# Side-chain requirements of a nanobody directed at a TlpA family reductase

The site examined on the TlpA family protein disulfide reductase from Myroides posed a mixed chemical problem. Its loops presented aromatic rings, charged lysines and exposed backbone groups beside a short helical stretch. A binder therefore had to cover nonpolar surface while offering partners to the polar groups from which it displaced water.

The target sequence was: MGDKLPEFKGFTPEDKELTLSSFLEGKKLVLVDVWASWCGPCRQENPNVVKTYEDYHKLGFDIIGYSLDKDKVAWVKAIAADKLTWAQVSNLQFWKDPIVADYGIQGIPANYLIDGNGVIVAMDLRGNELGEKIKELLVK

The starting design, a nanobody of 116 residues, was: EVQLQASGGGLVQAGGSLRLSCAASRSLSEFQFMGWYRQAPGKQRELVASIESDGETDYPDSVKGRFAISRDNAENTVYLQMNSLKPEDTAVYYCNTVDFYVRVFWGQGTQVTVSS

This is the structural model for those sequences.
């Protein structure tokens, strides 16, 4: 908390390269959401993430999804099924993905709420805590 | 809770070999992924070997052909065989596992020092 989130690079479903730093340009508050299509708890939280995005996106909140999928078809199908309309990247590397070690991932879903400079302001927000923290930071 | 006990580190001359062990407190059949990582002073922790539940292994180019990951399901142990060791392999080595409930468990590190 208070440290800069490490850089990552990943590829969108359209095979376009996207880095965290490039995504953050012009952003006020960003959630980095580490998930996978095969992750049951991730899928269960996704409706809450969608509602939070709908509630706060126009107030300056954005999301980038980082997937630990290894099958692109399953990844893209899950994005559509769960209505994850924000930016999405993956290296399709499963648990070999460098983000696991770089971020010290202890399980997924994992998330990092960061400001426009990449400074971590909260981590691992789920359920009501997600929307409440974002409201605190954006509305007051 | 999963406990991982890493061992087998030590001091070795360049060109030598070491075998690291990572003993799990649970059956290896409970894990979808098992990996070995290393962290040298001032550097990021990096993956050096992985094995998936189906037996598929992978290695970065820096150790490919020199390092081999294997497992012994009867002993609940994952191994890292390190051959042709170089001074740049000096690091603390860690193992991890990921279960089918998407929980990640990390072992304590074991020091490997390769002298020239």
């Amino acid at each position: 908390m208070g440290d800069k989130l490490p850089e990552f690079k990943g590829f969108t479903p359209e095979d376009k390269e996207l880095t965290l730093s490039s995504f953050l340009e012009g952003k006020k508050l960003v959630l980095v959401d580490v998930w996978a299509s095969w992750c049951g708890p991730c899928r269960q939280e996704n409706p809450n993430v969608v509602k939070t995005y709908e509630d706060y996106h126009k107030l300056g909140f954005d999301i980038i999804g980082y997937s630990l999928d290894k099958d692109k078809v399953a990844w893209v199908k899950a994005i559509a099924a769960d209505k994850l309309t924000w930016a999405q990247v993956s290296n399709l590397q499963f648990w070999k993905d460098p983000i696991v070690a770089d971020y010290g991932i202890q399980g997924i879903p994992a998330n990092y709420l960061i400001d426009g400079n990449g400074v971590i302001v909260a981590m691992d927000l789920r359920g009501n805590e997600l929307g409440e923290k974002i409201k605190e930071l954006l509305v007051k | 809770e999963v406990q991982l006990q890493a061992s087998g580190g030590g001091l070795v001359q360049a060109g030598g070999s070491l075998r690291l062990s990572c003993a799990a407190s649970r059956s290896l059949s409970e894990f979808q992924f098992m990996g070995w990582y290393r962290q040298a002073p001032g550097k990021q922790r990096e993956l050096v070997a992985s094995i998936e539940s189906d037996g598929e292994t992978d290695y970065p180019d820096s150790v490919k052909g020199r390092f081999a990951i294997s497992r012994d399901n009867a002993e609940n142990t994952v191994y890292l065989q390190m051959n042709s060791l170089k001074p740049e392999d000096t690091a603390v080595y860690y193992c991890n596992t990921v279960d089918f409930y998407v929980r990640v468990f990390w072992g304590q590190g074991t020091q490997v020092t390769v002298s020239s």

All structures and outcomes described here were computed rather than measured, and may not reflect real binding. Residues are numbered sequentially along each chain, without an antibody numbering scheme.

In the starting model, target Trp95 was surrounded by binder Gln32 and Phe33 from the first complementarity-determining region (CDR1) and by Val98, Val102 and Val104 from CDR3. In CDR2, Glu52 and Asp58 formed salt bridges with target Lys70 and Lys96, respectively, while framework residues Tyr37, Arg45 and Trp106 rested against target Ala101. This design served as the first running best, and each variant was built on the running best of its time.

(1) The binder mutation Ser29→Asp was predicted to leave binding about unchanged. Neither serine nor aspartate made lasting contact with the target from this CDR1 position, so the added charge presumably had little to act upon. The starting design was retained.

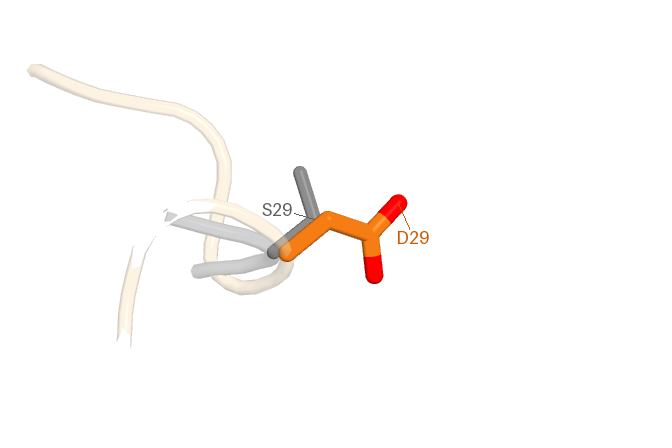
Ser29→Asp is shown with the old side chain in gray and the new in orange, with no target residue (blue in other close-ups) near enough to be drawn. These views use one predicted model apiece and draw its polar contacts as dashes; the text counts only contacts that most of the models share.

(2) In the Val104→Ile variant, the modelled association was far weaker than in the running best. This CDR3 valine had lain against target Trp95, Ile105 and Gln106, sharing a backbone hydrogen bond with Gln106. The variant could not be placed reliably on the target and was discarded. An extra methylene may have been too much for a closely fitted site.

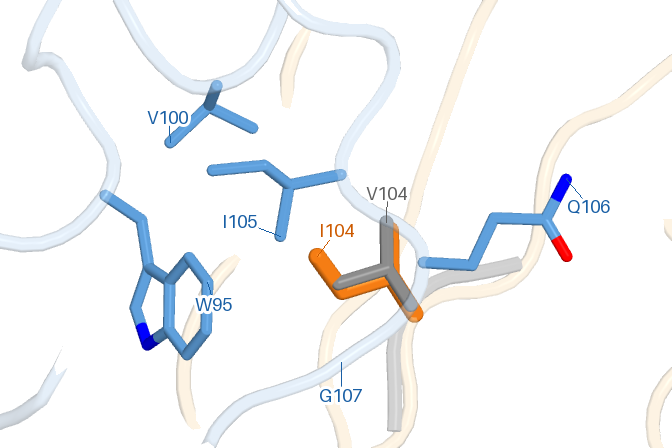
Val104→Ile is shown with target Trp95, Val100, Ile105, Gln106 and Gly107.

(3) For Phe33→Gln with Val98→Trp, computed affinity declined steeply from the running best. Binder Phe33 had contacted target Trp95 and Lys96, and Val98 had reached the same tryptophan from CDR3. No dependable binding geometry emerged, and the pair was dropped. Loss of the CDR1 ring, crowding by the new indole, or both could have been responsible.

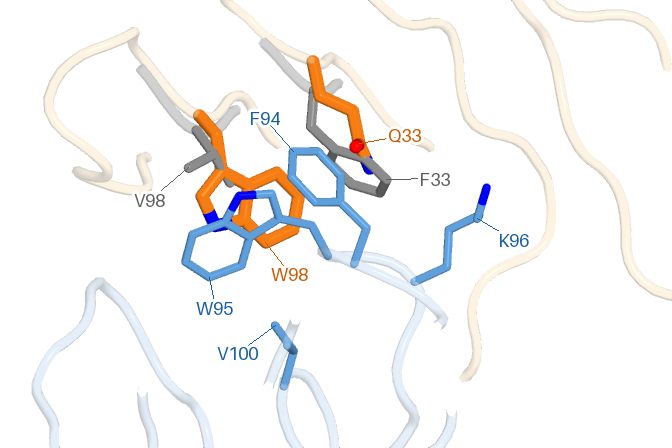
Phe33→Gln and Val98→Trp are shown with target Phe94, Trp95, Lys96 and Val100.

(4) With Arg103→Val, predicted affinity was essentially unaltered. Both residues only grazed target Gln106 and Gly107, suggesting that the long, charged side chain contributed little at this CDR3 position. Binder Gln32 lost its hydrogen bond and packing with target Trp95 at no evident net cost. The mutation was not kept.

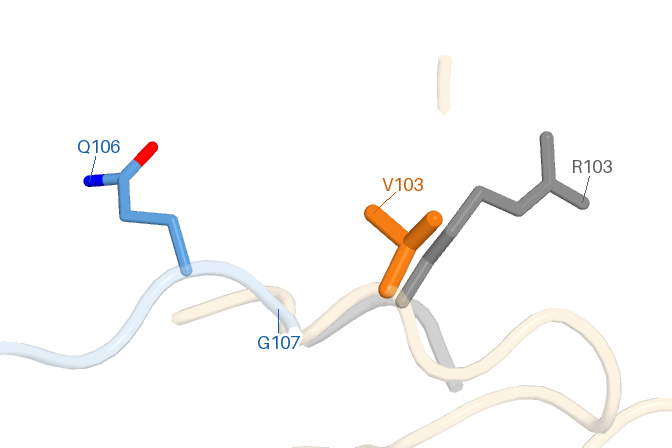
Arg103→Val is shown beside target Gln106 and Gly107.

(5) Introducing Glu52→Asn and Val102→Ile was expected to lower binding. Binder Glu52 had paired with target Lys70 and leaned on Phe94. Binder Val102 had touched target Trp38, Cys39, Trp95 and Ile108, with a backbone hydrogen bond to the last. The variant's placement was uncertain, and the effect of removing the charge could not be separated from that of enlarging the valine. Neither mutation was carried forward.

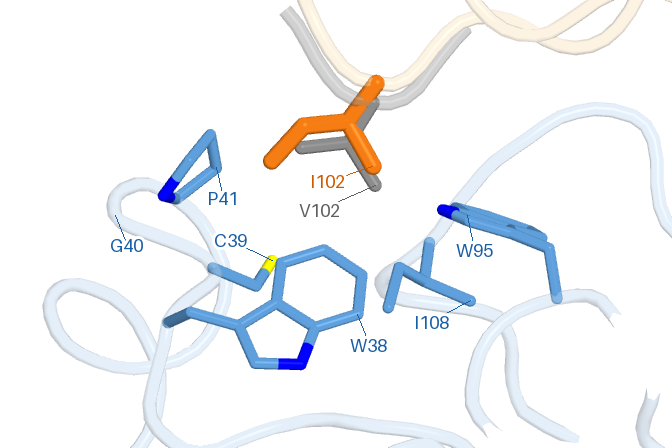
Val102→Ile is shown among target residues including Trp38, Cys39, Trp95 and Ile108.

(6) Phe33→Met was predicted to weaken binding greatly. The phenyl ring had lain against target Trp95 and Lys96, whereas the methionine variant could not be positioned with confidence. Because methionine is also nonpolar, the site seemed to need the flat, rigid shape of the ring as well as its hydrophobicity. Phenylalanine was retained.

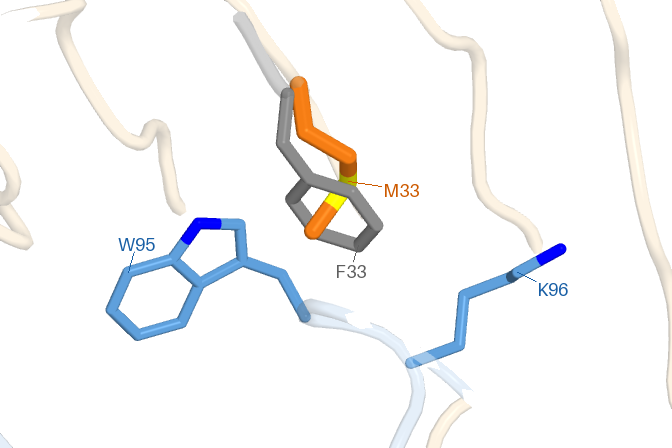
Phe33→Met is shown with target Trp95 and Lys96.

(7) In the Phe100→Gly variant, the modelled association was far stronger than in the running best. Neither residue at this CDR3 position engaged the target steadily, but contacts shifted elsewhere. Binder Tyr101 gained packing against target Trp38 and a backbone hydrogen bond to Trp95, and binder Glu56 formed a salt bridge with target Lys70. Meanwhile, binder Gln32 parted from target Trp95, and binder Val102 from target Trp38. Glycine permits backbone angles that other residues resist, and may have let the loop settle more comfortably. This variant became the running best.

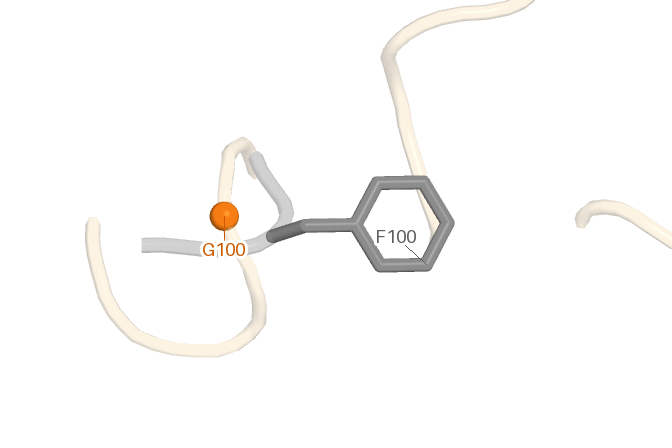
Phe100→Gly is shown with no target residue close enough to be drawn.

(8) Combining Phe33→Met with Asp58→Glu brought a large decline in computed affinity. Both original residues had engaged target Lys96, the aspartate through a salt bridge, and the phenylalanine had also met target Trp95. Glutamate preserved the charge on a longer side chain, but no trustworthy arrangement was obtained. The methionine might have sufficed to cause the loss, given variant 6, so the effect of glutamate remained unknown. Both mutations were rejected.

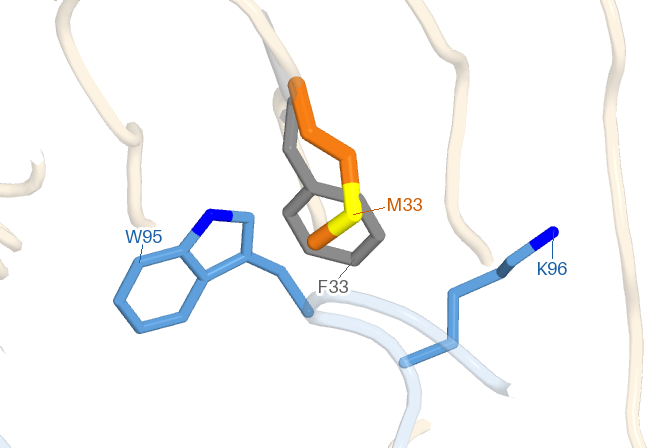
The Phe33→Met mutation of this pair is shown with target Trp95 and Lys96.

(9) With Asn96→Gly, predicted affinity was severely compromised. This binder asparagine, at the base of CDR3, had only brushed target Val100, and the variant's position on the target was unresolved. So slight a contact did not explain the result, although the side chain may have helped support the loop. The running best was unchanged.

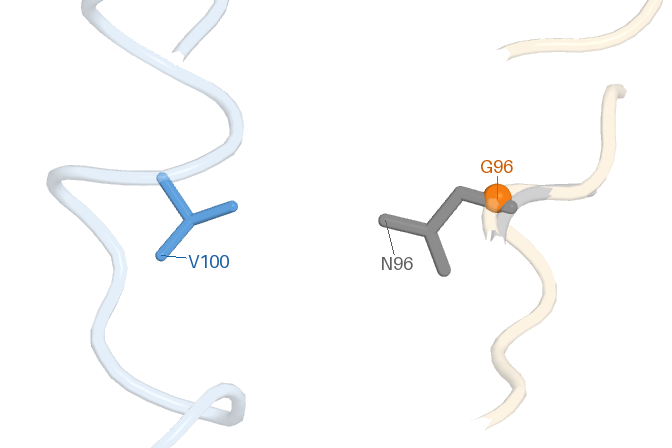
Asn96→Gly is shown near target Val100.

(10) Introducing Val104→Asn was expected to lower binding sharply. Asparagine kept the packing and backbone hydrogen bond with target Gln106 and added a hydrogen bond to the backbone of Ile105, but lost the valine's packing against Trp95 and Ile105. Binder Trp106 also lost its contact with target Ala101 and a hydrogen bond to the Ile105 backbone, while binder Phe33 reached target Phe94. The new polar interaction apparently could not replace the nonpolar fit, and valine was kept.

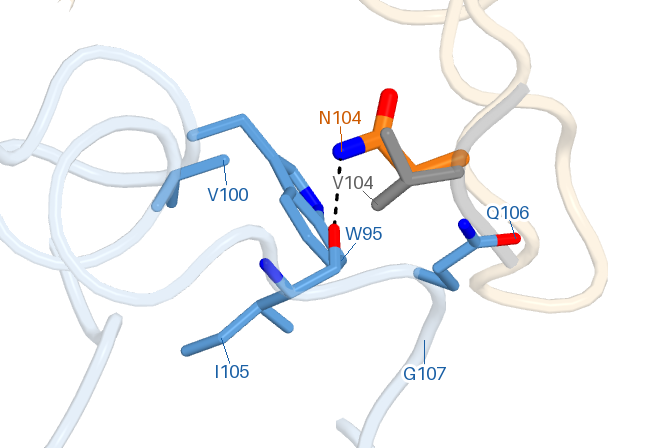
Val104→Asn is shown with target Trp95, Val100, Ile105, Gln106 and Gly107.

(11) For Tyr101→Ile with Arg103→Phe, both in CDR3, computed affinity fell far below that of the running best. The tyrosine had lain against target Trp38 and Phe94 and made a backbone hydrogen bond to Trp95, whereas isoleucine merely skimmed Trp38. Phenylalanine, like arginine, scarcely reached target Gln106 and Gly107. The salt bridge from binder Glu56 to target Lys70 disappeared, and binder Gln32 returned to target Trp95. Loss of the tyrosine was a plausible cause but was not isolated, and the pair was discarded.

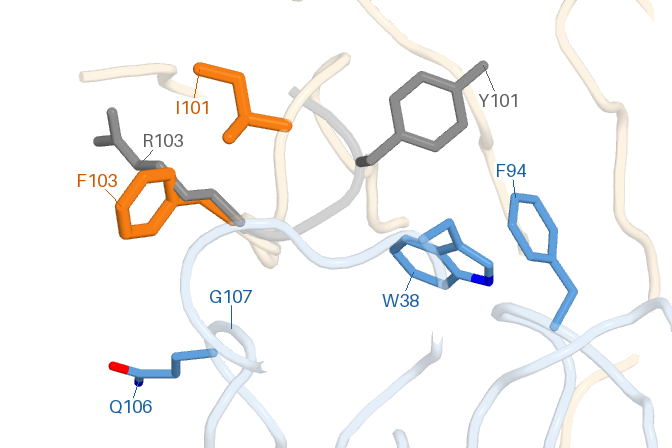
Tyr101→Ile and Arg103→Phe are shown with target Trp38, Phe94, Gln106 and Gly107.

(12) Ser29→Asp together with Val102→Ser was predicted to strengthen binding. Binder position 29 still had no stable partner on the target. At position 102, serine exchanged the valine's contacts with target Cys39 and Ile108 for contact with Trp95, preserving the backbone hydrogen bond to Ile108. Binder Gln32 regained its hydrogen bond and packing with target Trp95. Conversely, binder Tyr101 lost its interactions with target Trp38 and Trp95, and binder Trp106 its hydrogen bond to target Ile105. Serine seemed the likelier contributor, since the aspartate alone had been neutral, although in an earlier design. Both mutations entered the running best.

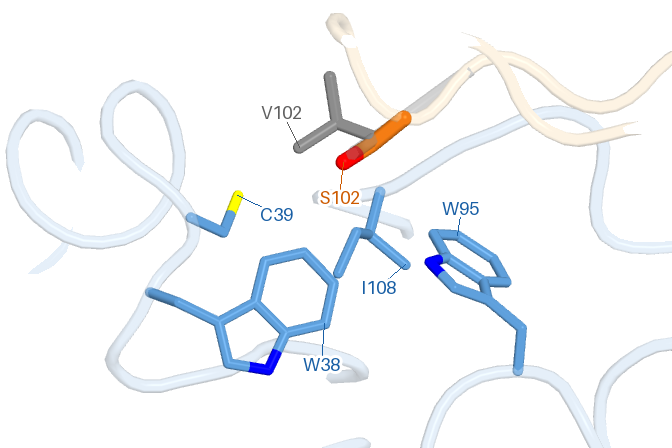
Val102→Ser is shown with target Trp38, Cys39, Trp95 and Ile108.

(13) In the Ser102→Asn variant, the modelled association was stronger than in the running best. Asparagine retained the contact with target Trp95 and the backbone hydrogen bond to Ile108, and additionally rested against Trp38 and Ile108. Its longer side chain, ending in a planar amide, probably filled the space near the tryptophans more fully while remaining polar. The mutation was carried forward.

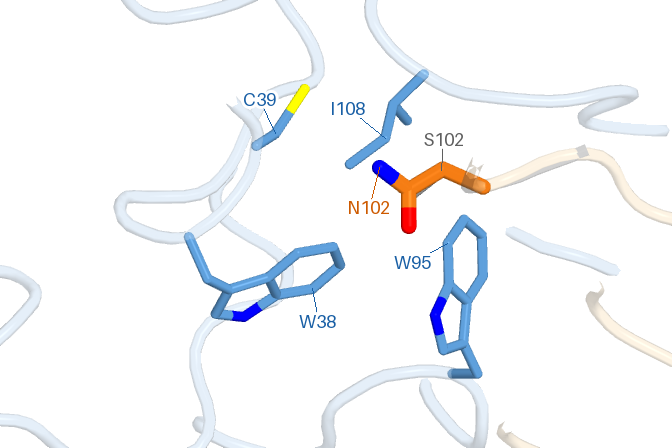
Ser102→Asn is shown with target Trp38, Cys39, Trp95 and Ile108.

(14) Phe33→Arg produced a steep decline in computed affinity from the running best. No reliable complex showed what replaced the ring's contacts with target Trp95 and Lys96. A positive charge near that lysine may have been unfavorable, but loss of the ring offered an explanation that also covered the neutral replacements. The mutation was rejected.

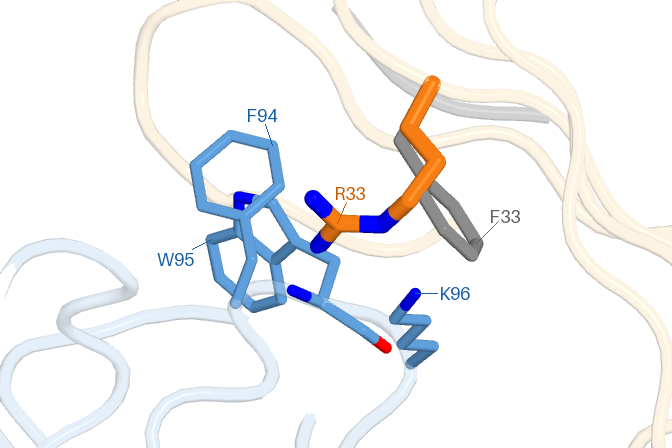
Phe33→Arg is shown laid onto the earlier design's pose, with target Phe94, Trp95 and Lys96.

(15) With Phe33→Val and Val104→Leu, predicted affinity was heavily compromised. Binder Val33 still touched target Trp95 but no longer reached Lys96, and binder Gln32 lost its packing against the tryptophan. Binder Leu104 kept the contacts of the valine it replaced and added target Val100. The smaller CDR1 side chain, a strained fit of leucine, or both may have been responsible, and neither mutation was kept.

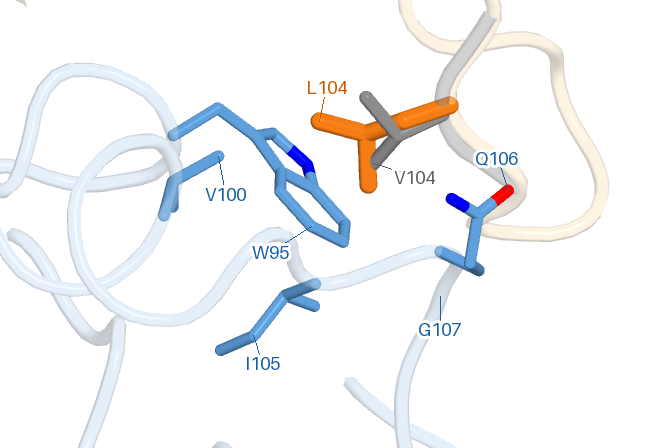
Val104→Leu is shown with target Trp95, Val100, Ile105, Gln106 and Gly107.

The best design overall was variant 13, which differed from the start by Ser29→Asp, Phe100→Gly and Val102→Asn. Its interface was modelled with confidence, and its predicted binding was far stronger than that of the starting design.

Its sequence was: EVQLQASGGGLVQAGGSLRLSCAASRSLDEFQFMGWYRQAPGKQRELVASIESDGETDYPDSVKGRFAISRDNAENTVYLQMNSLKPEDTAVYYCNTVDGYNRVFWGQGTQVTVSS

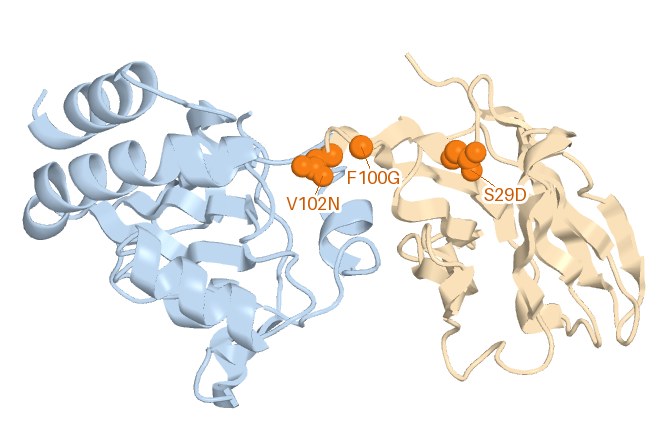
The final complex is shown with the target in pale blue, the binder in pale orange, and side chains differing from the start as orange spheres.

Taken together, the predictions favored a binder that surrounded target Trp95 with Gln32, Phe33, Val98, Asn102 and Val104, while CDR3 formed backbone hydrogen bonds with target Gln106 and Ile108. Acidic binder residues at 52 and 58 complemented target Lys70 and Lys96, although neither was varied alone, and the framework contacts with target Ala101 went untested. Within CDR3, the predictions favored glycine at 100 and a compact polar residue at 102, where asparagine was the best of those tried. Binder positions 29 and 103 tolerated the single mutations made there. The changes to avoid were replacing the aromatic ring at 33, putting a larger or polar residue in place of valine at 104, reducing Asn96 to glycine and, less certainly, removing Tyr101.